# A minibinder for an (S)-ureidoglycine aminohydrolase cupin domain-containing protein

Our target is an (S)-ureidoglycine aminohydrolase cupin domain-containing protein from Mesangiospermae.

Target sequence: MASAFAFASGTSPSFLPSNSLKPKHSPLRRPLAPINIRSESMATEKLGIKVETNPSESKLSQLGVRQWPKWGCPPSKFPWTYSSKETCYLLEGKVKVYPEGSNDFVEINAGDLVEFPKGMSCTWEVSVAVDKHYKFE

Starting binder: QNEFMKMTQEDWEEFMKMFQIFKKKYKEENGDTKSDPELFDIFMEMFMKAKKSPEKMKEMEKEFEELQ

In silico complex, binder last:
């Protein structure tokens, strides 16, 4: 089984319409951008925070997310401490979460299912008002 | 929806400052028996009640300044 090399583009390609050549339609490549959007969820972990973007409705129903208590806040910046592991689902919001002792952050947005680890202290920097469901453990 | 929708930005900032003090005091006396969102809701109710009276709000502010 041959592994395909991932080819990282080192440039920021601009798909500027070229006036002299039509986009080349190689038989080995699709000529158009993928149509398949918003059908995939993605899960990542950074700085101890797990983020799954756009989880399916069946997953949300299986977890019972929409029956969890609600919480929210306006745009603001404040410290926060997670004395227990917390799972939340953002209906609205845009937040940069800075774990204590770090200048780096994890951004969470509307449509994200997020797990915060027990014992984390952080700063929330909220740029779009938050409306979320949450559950602690 | 949420009680914060009824607050000015200045009220929210004051609330959050006092909430950090409240949360610390609660955890010192009771341990980790309530989640941060639960404590938030408890303190929001207290804050909104005090906010109905400027006199009660000043009393609460003085109490929290003394607690640090």
């Amino acid at each position: 089984m041959a592994s395909a090399f991932a080819f990282a583009s080192g440039t920021s390609p601009s798909f500027l319409p070229s006036n002299s050549l039509k986009p080349k339609h190689s038989p080995l490549r699709r000529p158009l951008a993928p149509i398949n959007i918003r059908s995939e969820s993605m899960a990542t972990e950074k700085l101890g925070i797990k983020v799954e973007t756009n989880p399916s409705e069946s997953k949300l129903s299986q977890l019972g997310v929409r029956q969890w208590p609600k919480w929210g806040c306006p745009p603001s910046k404040f410290p926060w401490t997670y004395s227990s592991k917390e799972t939340c689902y953002l209906l609205e919001g845009k937040v940069k979460v800075y774990p204590e002792g770090s200048n780096d952050f994890v951004e969470i947005n509307a449509g994200d299912l997020v797990e915060f680890p027990k014992g984390m202290s952080c700063t929330w920097e909220v740029s779009v008002a938050v409306d979320k469901h949450y559950k602690f453990e | 929806q949420n009680e914060f929708m009824k607050m000015t930005q200045e009220d929210w900032e004051e609330f959050m400052k006092m909430f950090q003090i409240f949360k610390k005091k609660y955890k010192e006396e009771n341990g980790d028996t309530k989640s941060d969102p639960e404590l938030f809701d408890i303190f929001m109710e207290m804050f909104m009640k005090a906010k109905k009276s400027p006199e009660k709000m000043k009393e609460m502010e003085k109490e929290f300044e003394e607690l640090q």

Every structure and binding effect we discuss is inferred by computation, not observed by experiment.

## Step 1: K23L+D36N

If we make K23L+D36N, the binder is predicted to bind about equally well. In its first helix, Lys23 only grazes the target's Trp80, and leucine finds no lasting partner. In its second helix, Asn36 keeps the aspartate's contact with Trp80 and hydrogen bond to the target's Thr81 backbone, which an amide can also form. The binder shifts, and its Pro37 and Phe40 leave Trp80. The starting design remains our reference, the best design so far.

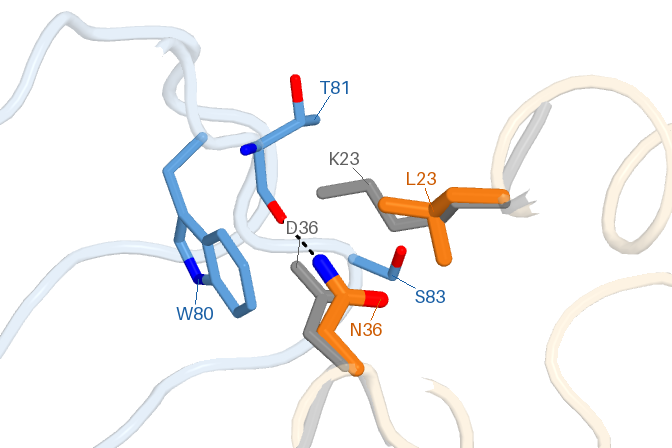
K23L+D36N near target Trp80, Thr81 and Ser83, with the old binder laid onto the new pose, old side chains gray, new ones orange and target residues blue. Each close-up shows one of several predicted models, with close polar atoms joined by dashes; the text counts only contacts that most of the models share.

## Step 2: P37D+E45V

We alter the second helix by P37D+E45V, and the predicted grip tightens greatly. Binder Pro37 rests against target Trp80; as the binder shifts, Asp37 meets the target's Tyr134 and Phe136 instead, despite a nearby like charge on Glu86. Binder position 45 has no stable contact before or after. That makes Asp37 the tempting explanation, but we cannot divide the credit. Both substitutions enter the reference.

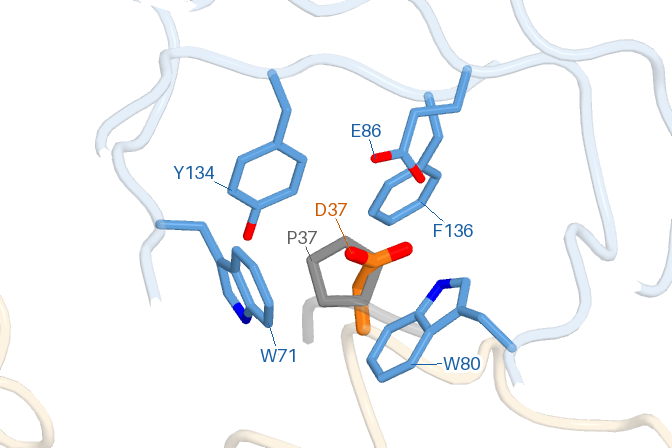
P37D with target Trp71, Trp80, Glu86, Tyr134 and Phe136.

## Step 3: Q9K

Let's talk about Q9K, which is predicted to hurt binding badly. Gln9, in the binder's first helix, hydrogen-bonds to the backbone of target Pro75. With lysine, the binder cannot be placed reliably. Exchanging a neutral amide for a longer, charged side chain may disturb that bond, though we have no trustworthy structure to check. We keep Gln9.

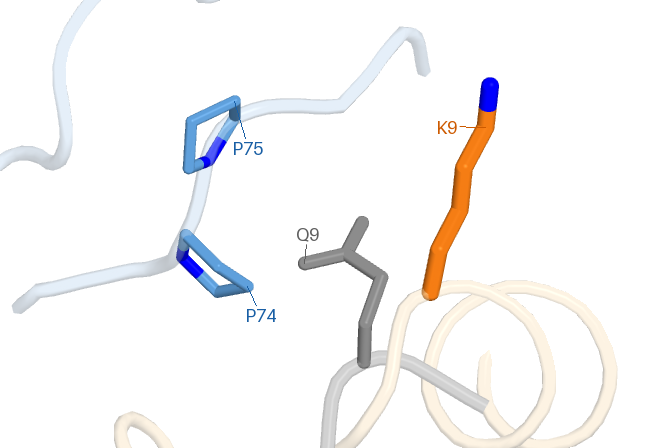
Q9K beside target Pro74 and Pro75.

## Step 4: W12F

With W12F, binding is likely to be far poorer. The binder's Trp12, also in the first helix, lies against target Cys73, Pro74 and Ser76 and hydrogen-bonds to Ser76. The variant has no dependable binding arrangement. Phenylalanine is aromatic too, but it is smaller and lacks the indole NH, so either loss could matter. Trp12 stays.

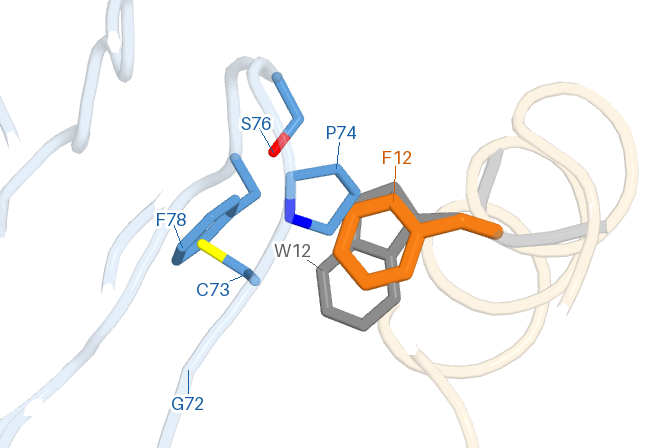
W12F laid onto the earlier pose, with target Gly72, Cys73, Pro74, Ser76 and Phe78.

## Step 5: K34L+E38T

Computed against the reference, K34L+E38T is strongly negative for binding. The binder's loop residue Lys34 brushes target Ser83, while Glu38, in the second helix, leans on target Phe136. Both long, charged side chains become shorter, branched ones, and the position of the binder turns uncertain. This pair alone cannot tell us which substitution is responsible, and we take neither.

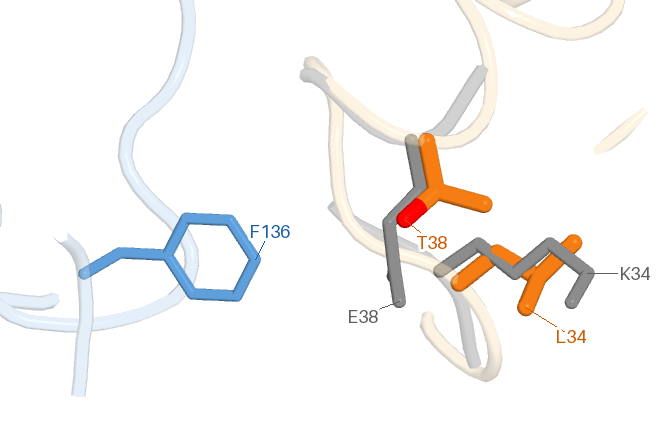
K34L+E38T laid onto the earlier pose, beside target Phe136.

## Step 6: F4W

If we make F4W, the model says the binder will bind better. Phe4, in the binder's N-terminal loop, covers target Gly72 and Cys73. Tryptophan extends that coverage to Pro74 and Ala129, plausibly because a broader ring suits this patch of small side chains.

The binder also resettles. Its Asp32 reaches target Ser83, and its Asp37 leaves Phe136 and forms a salt bridge with target Lys132. Its Gln9 lets go of Pro75, so that bond seems dispensable here. Trp4 joins the reference.

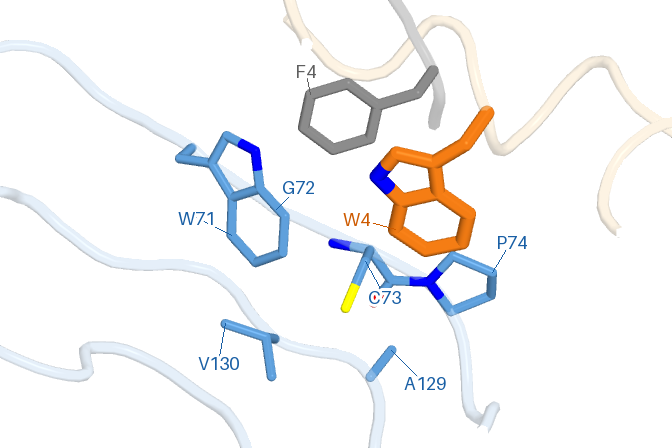
F4W with target Trp71, Gly72, Cys73, Pro74, Ala129 and Val130.

## Step 7: D32P

We change the binder by D32P, and its modelled grip loosens sharply. Asp32, in the loop between the first two helices, touches target Ser83. With proline, no convincing complex emerges. Proline removes a polar side chain and restricts the backbone, either of which might unsettle this loop. We keep Asp32.

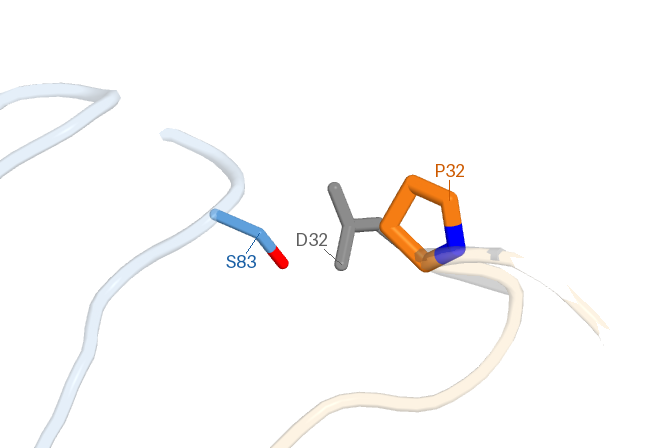
D32P laid onto the earlier pose, next to target Ser83.

## Step 8: W4L+D37Y

Now consider W4L+D37Y, which does great harm to predicted binding. The binder adopts a different placement. Where its Trp4 covers target Gly72, Cys73, Pro74 and Ala129, Leu4 meets Trp71 and Trp80. Where its Asp37 contacts target Trp71 and Tyr134 and pairs with Lys132, Tyr37 lands by Pro79, Glu100, Ser121 and Cys122. A broad ring and a salt bridge disappear together, so we cannot blame either alone. The reference stands.

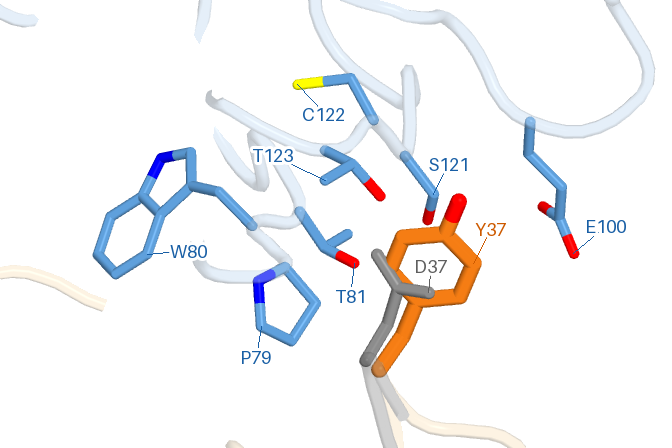
D37Y near target Pro79, Glu100, Ser121 and Cys122, with the old binder laid onto the new pose.

## Step 9: F19P

With F19P, we expect much poorer binding. The binder's Phe19 sits against target Trp80, one aromatic side chain on another. Proline removes that ring and also a backbone hydrogen-bond donor within the first helix. Either could explain why the variant cannot be docked with any certainty. Phe19 stays.

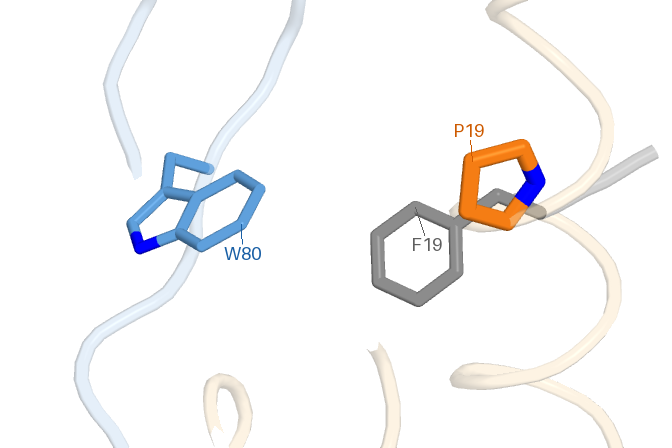
F19P laid onto the earlier pose, facing target Trp80.

## Step 10: N2Y

Set against the reference, N2Y computes as strongly positive for binding. Asn2, in the binder's N-terminal loop, has no consistent partner. Tyr2 lies against target Trp71, Gly72 and Asp131, and hydrogen-bonds to both Asp131 and the Trp71 backbone. A ring carrying a hydroxyl seems well suited to this partly aromatic, partly polar site.

As the binder shifts, its Trp4 leaves target Ala129 and its Trp12 loses the hydrogen bond to Ser76. Trp12's value may therefore lie more in its size. We carry Tyr2 forward.

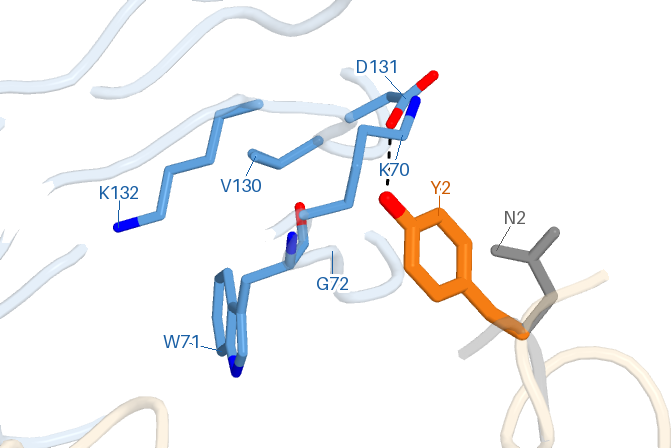
N2Y near target Trp71, Gly72 and Asp131, with the old binder laid onto the new pose.

## Step 11: K34R

If we make K34R, the binder should bind about equally well, by prediction. In the current reference, its Lys34 contacts target Ser9. Arginine gives that up and only skims target Ser83 and Phe136. It is still long, flexible and positive, and the Ser9 contact apparently matters little. We retain Lys34.

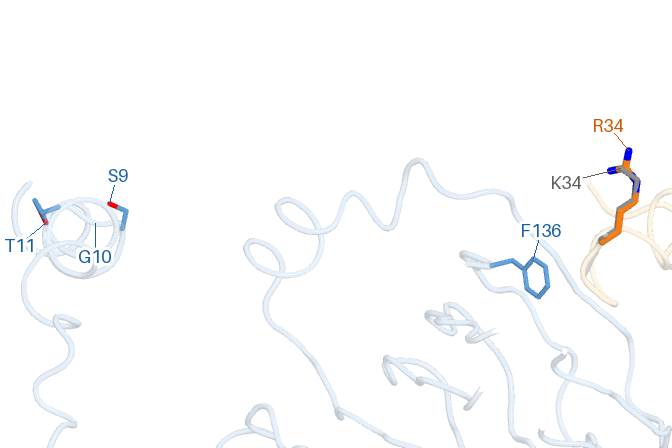
K34R with target Ser9, Gly10, Thr11 and Phe136.

## Step 12: W4Y

We alter the binder by W4Y, and the predicted grip loosens. Tyr4 still covers target Gly72, Cys73 and Pro74, but lacks the hydrogen bond that Trp4 now makes to the Gly72 backbone. Binder Trp12 regains its bond to target Ser76, which does not make up the difference. As with phenylalanine, a single ring seems to fit less well than indole. Trp4 stays.

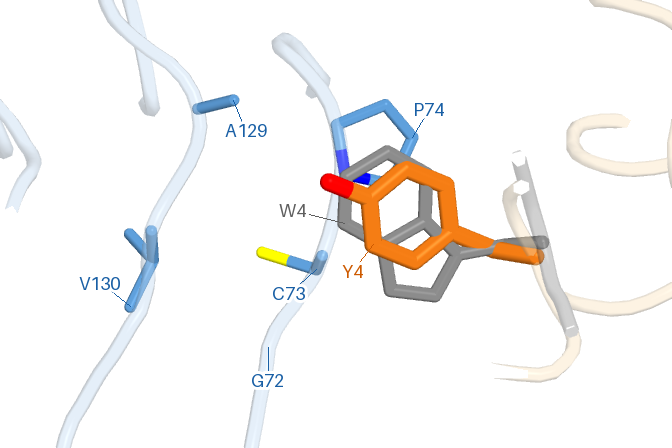
W4Y with target Gly72, Cys73, Pro74, Ala129 and Val130.

## Step 13: K34L

Let's look at K34L by itself, which severely hurts predicted binding. The binder's Lys34 touches target Ser9, and with leucine there is no reliable placement. Arginine loses the Ser9 contact harmlessly, so contacts do not explain this. Leucine could also have been enough to cause the loss in step 5, although the reference differs. We keep Lys34.

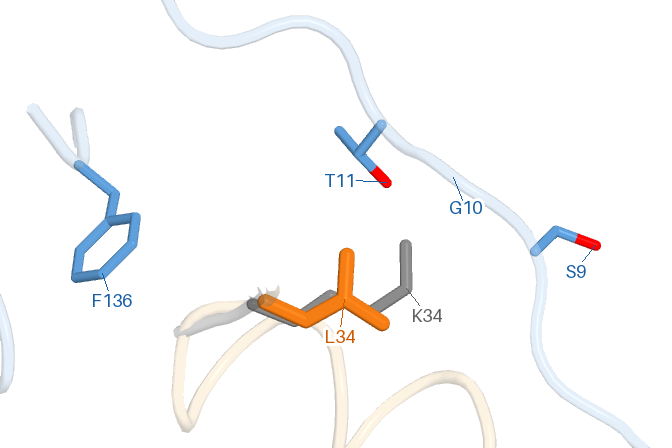
K34L laid onto the earlier pose, with target Ser9, Gly10, Thr11 and Phe136.

## Step 14: D32Y

With D32Y, binding is likely to be far weaker. A bulky ring replaces the binder's Asp32 beside target Ser83, and the model finds no credible complex. Proline and tyrosine are very different, yet both fare badly. Perhaps this loop needs a small, polar or acidic residue. Asp32 remains.

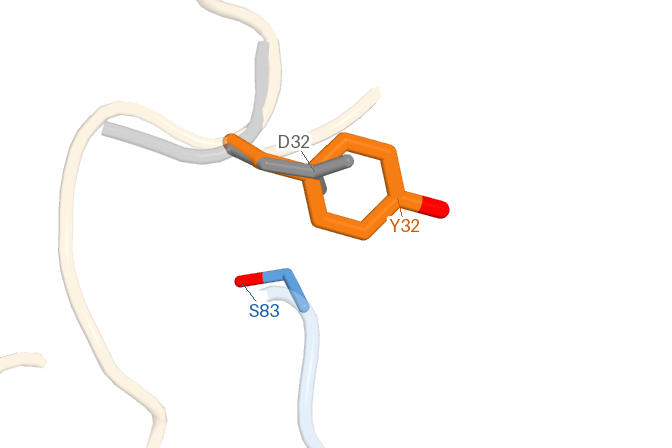
D32Y laid onto the earlier pose, next to target Ser83.

## Step 15: K34M+K49E

Computed against the reference, K34M+K49E is roughly flat for binding. Binder Met34 trades the lysine's contact with target Ser9 for glancing ones with Ser12, Ser83 and Phe136. Position 49, in the binder's second helix, has no lasting contact either way. Positive charge thus seems unnecessary at position 34, at least in this pairing. Lysine, arginine and methionine share a long, flexible shape that branched leucine lacks, which may be what counts. The reference is unchanged.

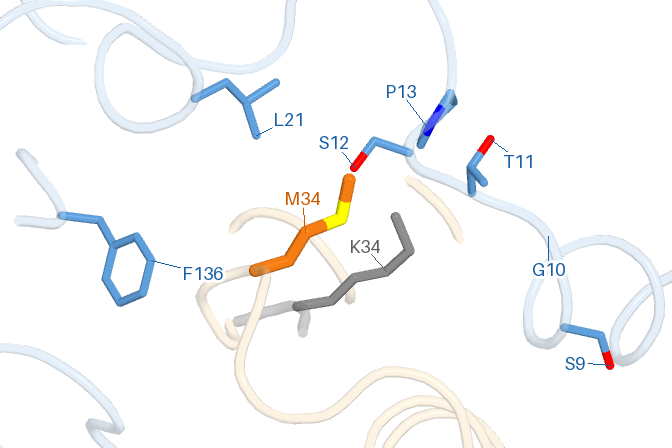
K34M near target Ser9, Ser12 and Phe136.

## Step 16: K49D

If we make K49D, the binder is expected to bind about as well as before. Neither its Lys49 nor Asp49 engages the target consistently, which probably explains why reversing the charge matters so little. We stay with Lys49.

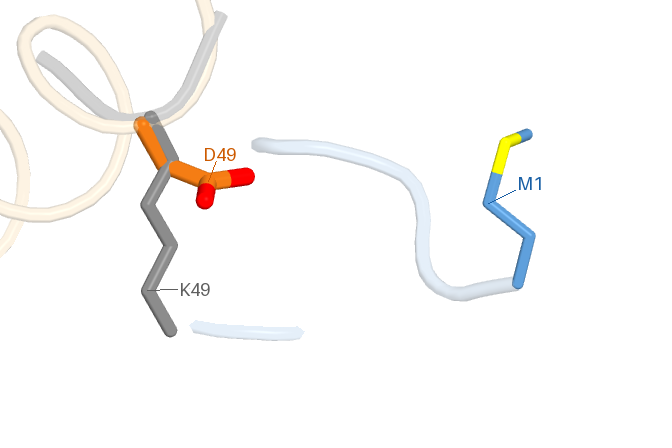
K49D with target Met1.

## Step 17: Q20P+F40Y

We change the binder by Q20P+F40Y, and its modelled grip stays much as it was. In the first helix, Pro20 gives up the glutamine's contact with target Pro79. In the second, Tyr40 keeps the phenylalanine's contacts with target Trp71 and Trp80 and adds a hydrogen bond to the Gly72 backbone. Meanwhile, binder Trp4 loses its bond and contact with Gly72 and reaches target Ala129. Gains and losses may cancel, but neither substitution is isolated. We adopt neither.

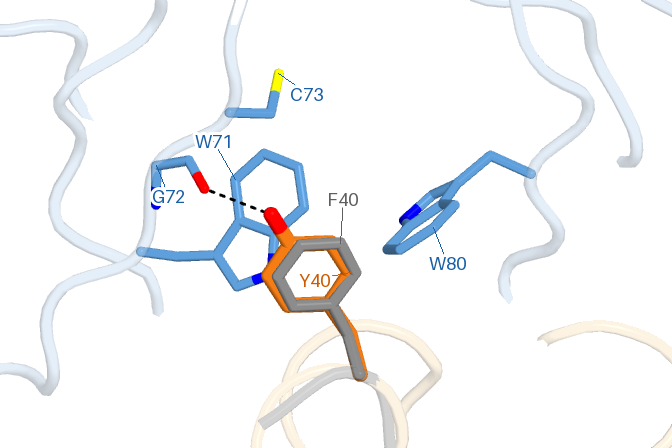
F40Y with target Trp71, Gly72, Cys73 and Trp80.

## Step 18: W4M

Let's talk about W4M, which is predicted to hurt binding greatly. Binder Met4 touches target Trp71, abandoning the tryptophan's hold on Gly72, Cys73 and Pro74. The binder shifts, and its Tyr2 loses Trp71 and Gly72.

Binder Gln9 and Trp12 recover their bonds to target Pro75 and Ser76, and Asp37 meets Trp80, but these do not compensate. We can infer that the broad ring at position 4 also helps to seat Tyr2. We keep Trp4.

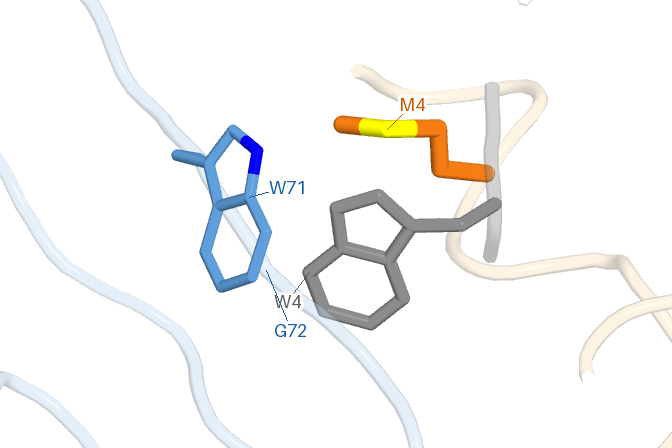
W4M beside target Trp71 and Gly72, with the old binder laid onto the new pose.

## The resulting design

The best design is the reference from step 10, carrying N2Y+F4W+P37D+E45V. It is predicted to bind far better than the start, with a confidently modelled interface.

Final binder: QYEWMKMTQEDWEEFMKMFQIFKKKYKEENGDTKSDDELFDIFMVMFMKAKKSPEKMKEMEKEFEELQ

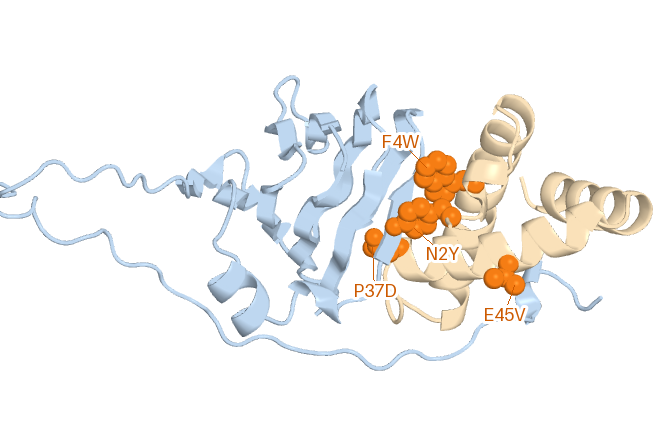
The whole final complex, with the target pale blue, the binder pale orange and side chains that differ from the start as orange spheres.

## What this target wants

The predictions favor large aromatic side chains along the target's stretch from Trp71 to Trp80. At binder position 2, they favor tyrosine, bonding to target Trp71 and Asp131. At position 4, tryptophan over target Gly72, Cys73 and Pro74 outperforms phenylalanine, tyrosine and methionine. Tryptophan is also preferred at position 12, and the binder's Phe19 and Phe40 supply rings against target Trp80.

Among the binder's polar residues, the predictions support keeping Gln9, Asp32 beside target Ser83, and Asp37 paired with target Lys132, though Asp37 is never changed alone. Position 36 bonds to the target's Thr81 backbone as aspartate or asparagine, and position 34 appears to suit a long, flexible side chain. The binder's Phe22, Lys25, Glu63, Phe64 and Leu67 also gather around target Phe5, but their contribution is untested.

In the binder, the predictions argue against smaller side chains at positions 4 and 12, lysine at 9, proline at 19, proline or tyrosine at 32, and leucine at 34. Reversing the charge at position 49, which has no lasting target contact, makes little predicted difference.